# A nanobody against a circadian clock protein

The target is a circadian clock protein, or possibly one domain of it: MTAAAMEQDGYNLRLYVAGQTPKSVAALANLKKLCETHLPGRYTIEVIDLMKDPALAQRDQIVAIPTLIRQLPEPLKRIIGDLSNAEKVLVGLDIAPS

The starting nanobody, numbered sequentially along its chain, is: QVQLQESGGGLVQPGGSLRLSCAASGLINNLNGMSWYRQAPGKERELVATTFSNIRFVQYADSVKGRFTISRDNAKNTVSLQMNSLKPEDTAVYYCNLFKLRDGKSQDYWGQGTQVTVSS

The two are predicted to dock like this:
Amino acid sequence: MTAAAMEQDGYNLRLYVAGQTPKSVAALANLKKLCETHLPGRYTIEVIDLMKDPALAQRDQIVAIPTLIRQLPEPLKRIIGDLSNAEKVLVGLDIAPS
Amino acid sequence: QVQLQESGGGLVQPGGSLRLSCAASGLINNLNGMSWYRQAPGKERELVATTFSNIRFVQYADSVKGRFTISRDNAKNTVSLQMNSLKPEDTAVYYCNLFKLRDGKSQDYWGQGTQVTVSS
């Protein structure tokens, strides 16, 4: 097995939602806007729909939706809410405001 | 493969109107975010408006609310931006963006941009 390449500037982001609702779409839109503004070309977004895979809520300790998890860079960061406050999200993801 | 083509830019006087259009080929019935971004010289690219396929949702930048309207035609895979009451500060290159989810993972596609110039 080869060692995984380390990515020092990349952000691997996972957004947990429950169905394709206006609230879920708003959170995704807010995240996309923030990433394009502050992390252009330096992020990935994966969306986990807990209506399609409910067991992941327990496994990943998701107690509210929407929840954003930054998996990379380590350590893991977690933000609950609709991500409408960009400054709060940037602080929570450990990203300097621009 | 997805290709985006913008049209409708041009030169207009303050208070005037323009309608931008973006035709996308290769769209499918997945959830897709379709957006307009703009970038003025020396400034960062900023979101103007977003809508999504298959769900009623619109989002606007505060600076354009009440003046711009995003709409989509799912049968033609087209998103449009009606821009009314244009101001000099609306001058920018406007880019169409498609944000797709495939197996939960995001993919972004960008058009080449269309110039909008608002000057007297």
């Amino acid at each position: 097995m080869t060692a995984a390449a380390m990515e020092q500037d990349g952000y691997n982001l996972r957004l947990y939602v429950a169905g394709q609702t206006p609230k879920s779409v708003a959170a995704l839109a807010n995240l996309k806007k923030l990433c394009e503004t502050h992390l252009p070309g330096r992020y990935t977004i994966e969306v986990i729909d807990l209506m399609k895979d409910p067991a992941l809520a327990q496994r990943d300790q998701i107690v509210a939706i929407p929840t954003l998890i930054r998996q990379l860079p380590e350590p893991l960061k977690r933000i609950i809410g609709d991500l409408s406050n960009a400054e709060k999200v940037l602080v929570g993801l450990d990203i300097a405001p621009s | 493969q997805v290709q985006l083509q913008e049209s409708g830019g041009g030169l207009v006087q303050p208070g005037g109107s323009l309608r931008l259009s973006c035709a996308a080929s290769g769209l499918i019935n997945n959830l897709n975010g379709m957006s307009w971004y703009r970038q003025a010289p020396g400034k960062e690219r900023e979101l103007v408006a977003t809508t999504f396929s298959n769900i009623r949702f619109v989002q606007y930048a505060d600076s354009v609310k009440g003046r711009f309207t995003i709409s989509r035609d799912n049968a033609k895979n087209t998103v449009s931006l009606q821009m009314n009451s244009l101001k000099p500060e609306d001058t920018a290159v406007y880019y169409c963006n498609l944000f797709k989810l495939r197996d939960g993972k995001s993919q972004d596609y960008w058009g080449q941009g269309t110039q909008v110039t608002v000057s007297s």

All structures and outcomes here are computed by a structure prediction model, and none has been tested by experiment.

## CDR3 and the target strand

Trial 1 makes the substitution G104Y in the binder's CDR3, and the variant performs about as well in silico as the starting design. The glycine forms a backbone hydrogen bond with V47, in a strand of the target. Tyrosine keeps that bond, lays its ring against target V47 and I48, and hydrogen-bonds to target D53. There is evidently room for a large side chain, but the extra contacts bring no clear gain, and the starting design is retained.

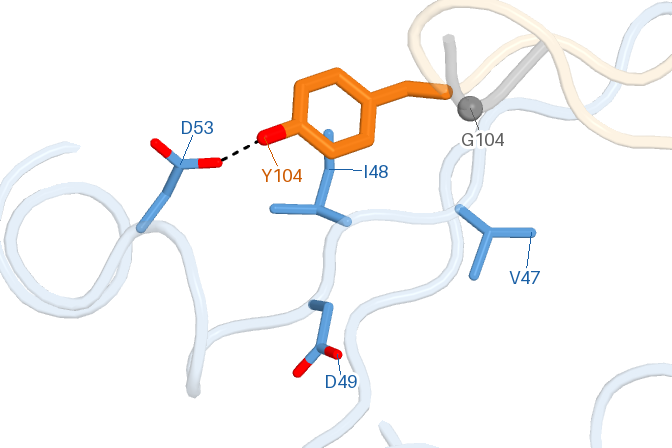
G104Y near target V47, I48, D49 and D53, with the old side chain in gray, the new one in orange and target residues in blue. The close-ups each come from a single predicted structure, whose polar contacts are dashed; the text counts only contacts that most of the models share.

Trial 2 introduces S106G, also in CDR3. The result is expected to be a stronger binder than the starting design. Serine hydrogen-bonds to the backbone of target I45 through both its main chain and its side chain, whereas glycine keeps only the main-chain bond. The contacts alone do not explain the gain, though glycine's flexibility may let the loop settle more comfortably along the strand. This variant becomes the best design so far.

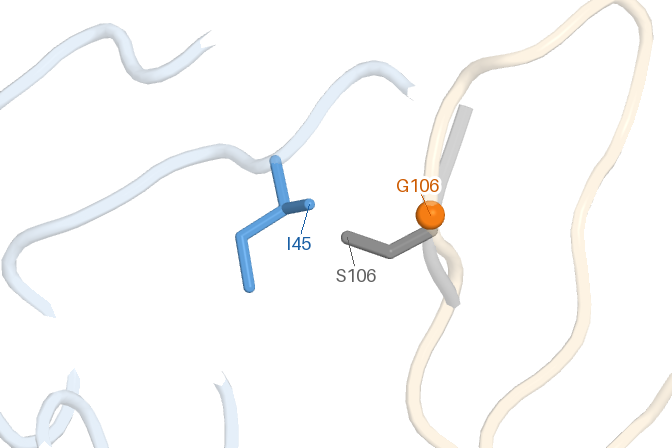
S106G beside target I45.

## CDR1, CDR2 and the face of the helix

Trial 3 combines L31Y/G33L/G104Y and outperforms the best design so far in silico. In CDR1, L31 touches target Q20, in a loop, and V25, in the adjoining helix; tyrosine keeps Q20 and reaches L28 instead of V25. G33 has no steady partner, but leucine there meets target L28 and A29, which the binder's F52 gives up as it gains Q20. Y104 keeps the backbone bond to V47 and adds contact with I48.

Fuller coverage of the helix's nonpolar face is a plausible source of the gain, especially as G104Y made little difference alone, but no single substitution can be credited. All three are carried forward.

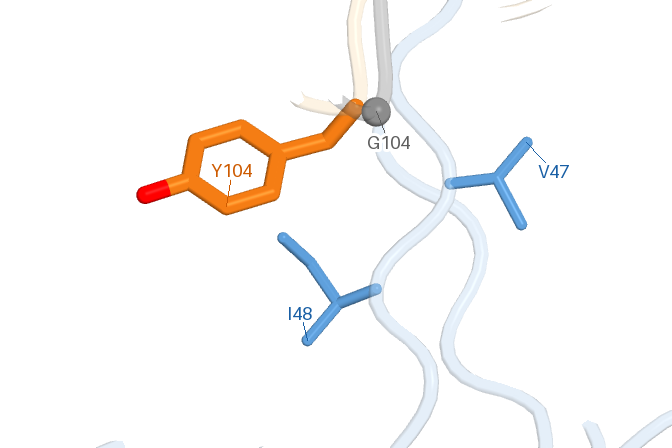
G104Y beside target V47 and I48.

In trial 4, N30E/I55M yields what is expected to be a stronger binder than the best design so far. CDR1 position 30 only grazes target Q20, as either asparagine or glutamate. In CDR2, I55 rests against target P22 and V25, while methionine finds no lasting contact. Nearby, the binder's Y31 gains contact with target G19, and its N54 no longer nestles against Q20, though it hydrogen-bonds to it. Neither new side chain explains the improvement directly, so the effect may come through their neighbors. Both substitutions are kept.

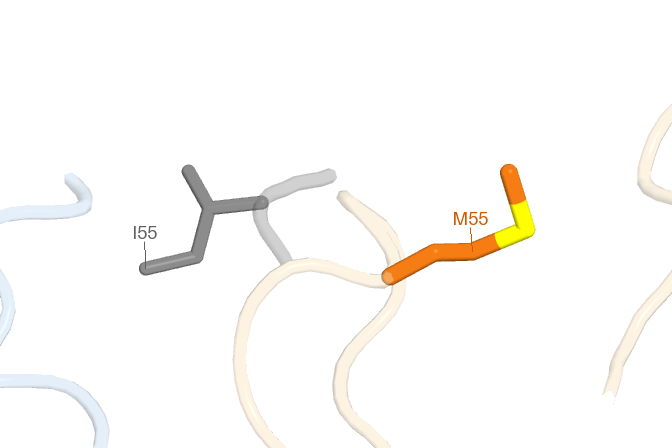
I55M, with the old binder laid onto the new pose and no target residue close enough to be drawn.

Trial 5 tests F52L/N54H/F99L, which underperforms the best design so far by a wide margin in silico. Before the change, F52 in CDR2 lies against target Q20 and V25, N54 hydrogen-bonds to Q20, and F99 in CDR3 touches L28, K32 and I45. The variant cannot be placed reliably on the target, so its new contacts are unknown. Removing two aromatic rings together may be costly, but this trial cannot apportion the loss, and the substitutions are dropped.

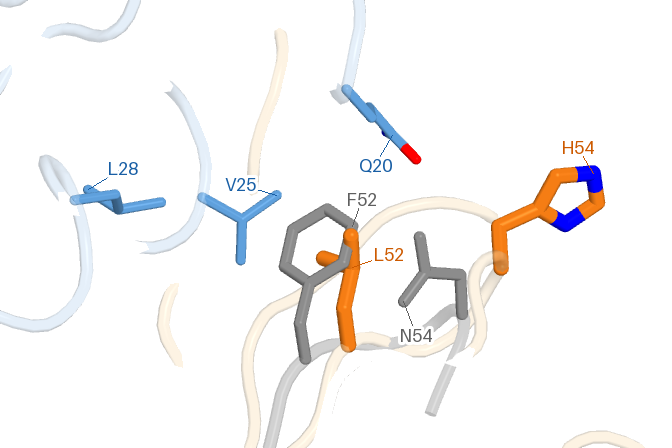
F52L and N54H, with target Q20, V25 and L28.

Trial 6, F52G/N54G, is expected to give a weaker binder than the best design so far. Without their side chains, positions 52 and 54 merely brush target V25 and Q20, respectively. The binder's S53 picks up a hydrogen bond to Q20, and Y31 leaves target L28 and engages D49, while framework W110 loses target E36. The new polar contacts apparently do not make up for the lost packing, and the pair is set aside.

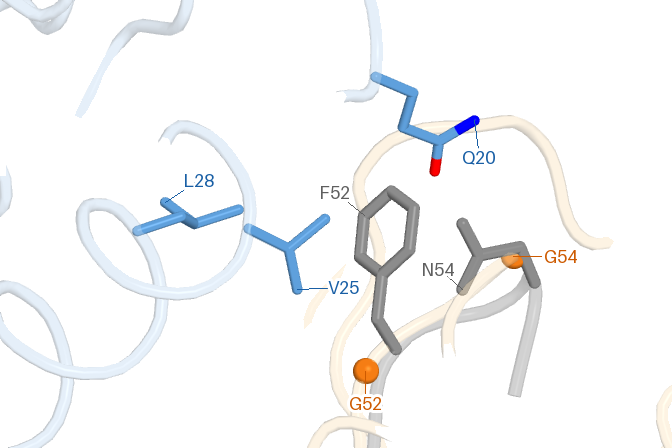
F52G and N54G, with target Q20, V25 and L28.

## Side chains along the strand and helix

With K105M in trial 7, the expected binding strength is essentially unchanged. This CDR3 lysine makes only glancing contact with target I45 and E46, and methionine lies more closely against E46. Since the lysine forms no salt bridge with that glutamate, its charge probably contributes little. The best design so far keeps K105.

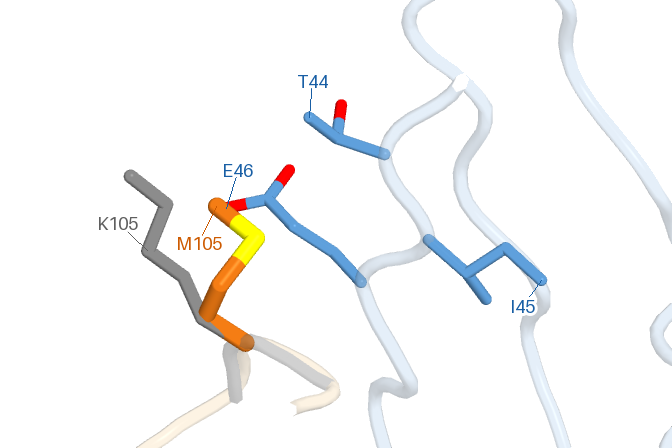
K105M beside target T44, I45 and E46.

Trial 8 makes the single substitution F52I, and the variant is expected to be a much weaker binder. Isoleucine keeps target V25 but loses Q20. In addition, the binder's F99 loses target L28, and its E30 comes near the like charge of target D49. Both phenylalanine and isoleucine are hydrophobic, so shape seems to matter: a flat ring spans the loop and helix, whereas a short, branched side chain may unsettle the surrounding fit. F52 stays.

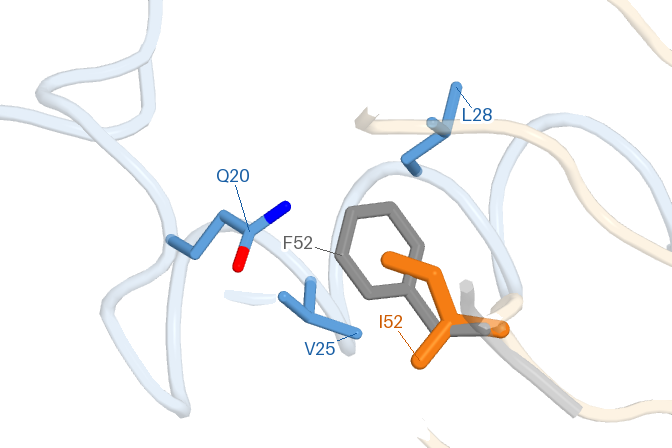
F52I near target Q20, V25 and L28.

Trial 9 pairs N54P/F57M in CDR2 and underperforms the best design so far in silico. Proline touches target Q20 but cannot donate a hydrogen bond in place of asparagine. F57 covers V25, A26 and A29 on the target helix, while methionine retains only V25. The binder's M55 gains target T21, P22 and V25, and Y31 loses its packing against G19. The lost hydrogen bond, the reduced helix coverage or proline's rigidity could each contribute, and neither substitution is adopted.

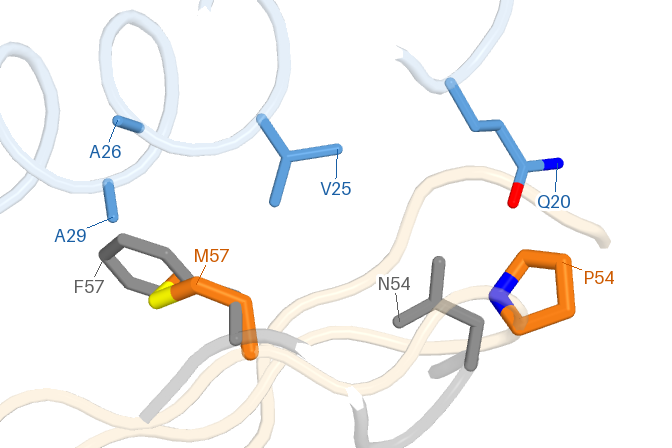
F57M and N54P, with target Q20, V25, A26 and A29.

In trial 10, F99N falls far short, strongly underperforming the best design so far in silico. Phenylalanine links target L28 and K32 in the helix with I45 in the strand. With asparagine, the model finds no dependable binding arrangement. A small polar amide is probably a poor partner for a patch made of leucine, isoleucine and the hydrocarbon stem of a lysine. F99 is retained.

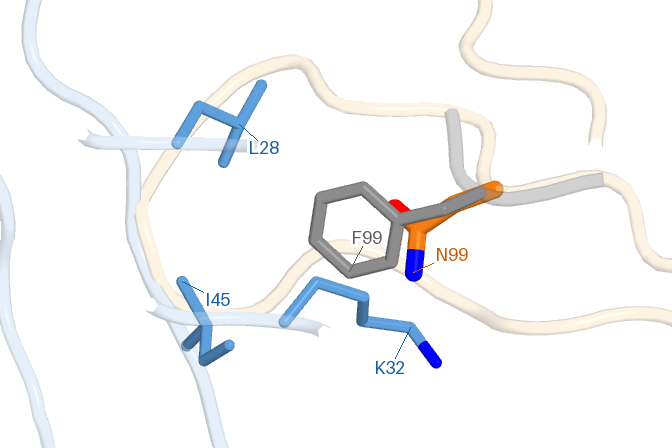
F99N near target L28, K32 and I45, with the variant laid onto the earlier design's pose.

Trial 11 places a charge at the base of CDR3 with N97E, and performs on a par with the best design so far in silico. Asparagine scarcely reaches target K32, whereas glutamate forms a salt bridge with it. The binder's D108 already pairs with that lysine, which may be why another acidic partner adds little. The substitution is not carried forward.

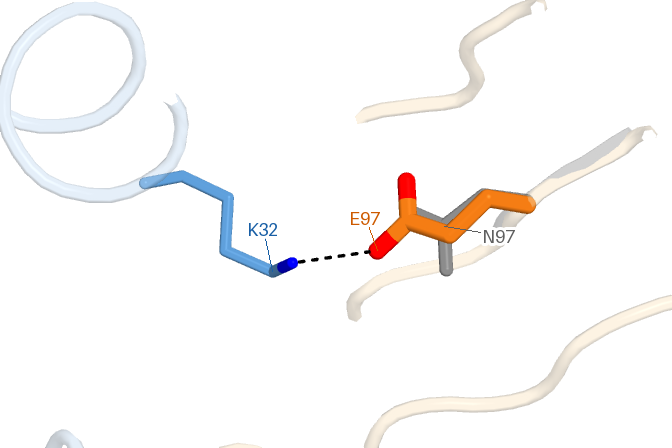
N97E beside target K32.

## Aromatic positions across the three loops

Trial 12 brings together F52G/D103G/Y104S, and the expected result is a weaker binder. Position 52 loses its hold on target Q20 and V25, while position 103 has no steady contact before or after. S104 keeps the backbone bond to target V47 and trades tyrosine's contacts with I48 and D53 for a hydrogen bond to E46. As in trial 6, the binder's Y31 loses L28 and W110 loses E36. This recurrence points toward the shared F52G, without isolating it. The best design so far is unchanged.

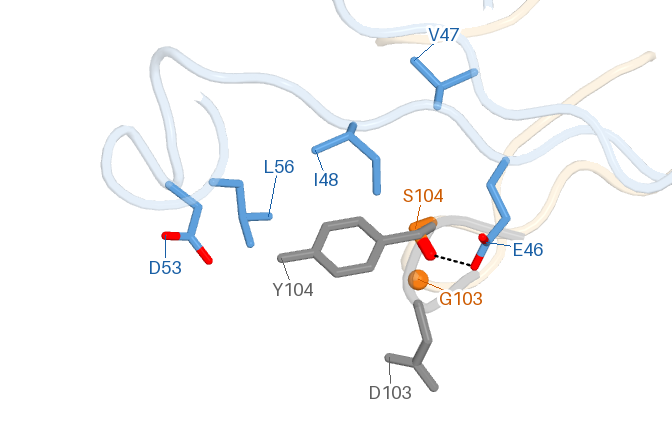
Y104S and D103G, with target E46, V47, I48, D53 and L56.

The Y31R/F57I/K105R variant of trial 13 underperforms heavily in silico. Y31 hydrogen-bonds to the backbone of target G19 and touches G19, Q20 and L28; arginine keeps only Q20 and adds a salt bridge to D49. I57 holds V25 but loses A26 and A29, and position 105 remains marginal to the interface. Framework R45 also loses its salt bridge to target E36. Thinner coverage of the helix is a likely cause, although the substitutions cannot be separated. None is kept.

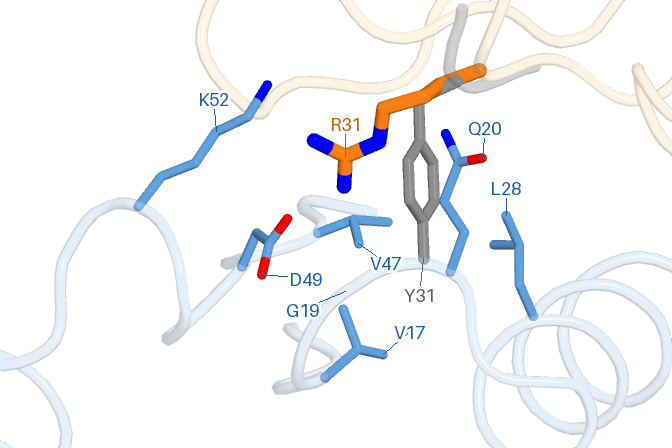
Y31R among target V17, G19, Q20, L28, V47, D49 and K52.

Trial 14 tests F57L/Y104R, which is expected to bind about as strongly as the best design so far. Leucine preserves phenylalanine's contacts with target V25, A26 and A29, unlike methionine and isoleucine in the earlier combinations. This suggests that covering the patch matters more than having a ring at position 57. R104 keeps the backbone bond to V47, leans against E46 instead of I48, and replaces the hydrogen bond to D53 with a salt bridge. With no clear advantage, the pair is not adopted.

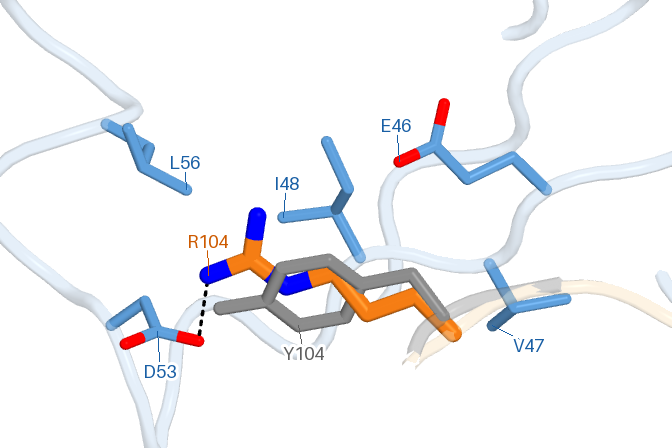
Y104R near target E46, V47, I48, D53 and L56.

Trial 15 adds a hydroxyl through F52Y, and the variant underperforms the best design so far in silico. Tyrosine keeps target V25 and hydrogen-bonds to Q20 where phenylalanine rested against it. The binder's M55 gains T21, P22 and V25, but Y31 loses its packing against G19 and L28. The hydroxyl seems to be accommodated at the neighboring tyrosine's expense, so an aromatic ring alone is not sufficient here. F52 remains.

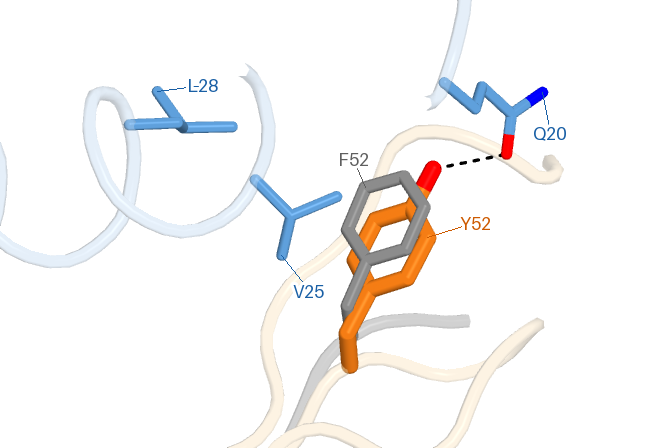
F52Y near target Q20, V25 and L28.

Trial 16 makes F99L on its own, giving what is expected to be a weaker binder. Leucine keeps target K32 but loses L28 and I45. Elsewhere, Y104 gains packing against target D53 and Y31 loses it against G19. The setback is milder than with asparagine, consistent with a site that needs both nonpolar character and reach. It is also milder than in trial 5, suggesting that the CDR2 substitutions added to that loss. F99L is not kept.

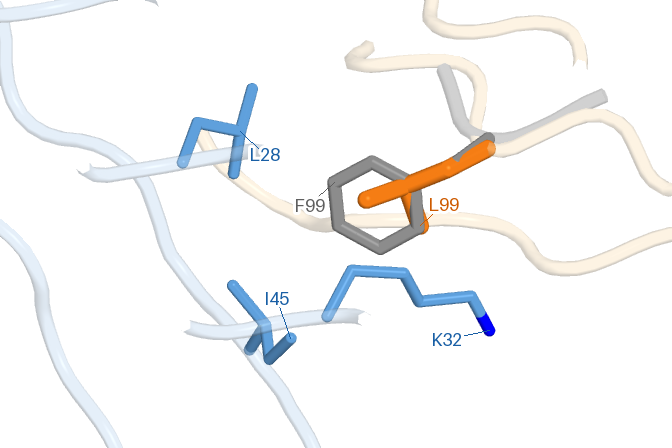
F99L near target L28, K32 and I45.

## The whole interface

The best design overall is the one from trial 4, carrying N30E/L31Y/G33L/I55M/G104Y/S106G. It is expected to be a much stronger binder than the starting nanobody, and its interface is predicted with confidence.

Its sequence is: QVQLQESGGGLVQPGGSLRLSCAASGLINEYNLMSWYRQAPGKERELVATTFSNMRFVQYADSVKGRFTISRDNAKNTVSLQMNSLKPEDTAVYYCNLFKLRDYKGQDYWGQGTQVTVSS

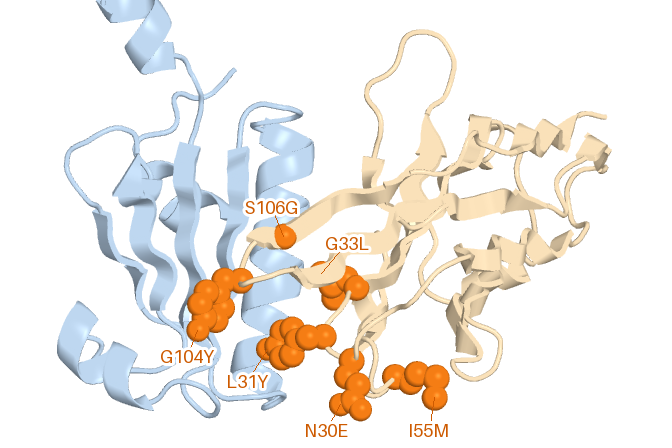
The whole final complex, with the target in pale blue, the binder in pale orange and side chains that differ from the start as orange spheres.

The predictions favor a binder that covers the target helix with well-fitted nonpolar side chains. The clearest preferences are phenylalanine at binder position 52, against target Q20 and V25, and at 99, spanning L28, K32 and I45. Y31 and L33 are favored in combination around L28, and position 57 appears to accept phenylalanine or leucine over V25, A26 and A29.

Along the target strand, the favored design makes backbone hydrogen bonds from binder positions 104 and 106 to V47 and I45. Glycine is preferred to serine at 106, while the side chains at 104 and 105 are more forgiving. Polar contacts surround this core, including binder N54 with target Q20, Q59 with N30, D108 with K32 and Y43, and R45 with E36, though none is tested alone.

The predictions argue against shrinking either key phenylalanine, adding a hydroxyl at 52 or putting a small polar residue at 99. They also give little reason to pursue extra salt bridges or hydrogen bonds, particularly when these come at the cost of packing against the helix.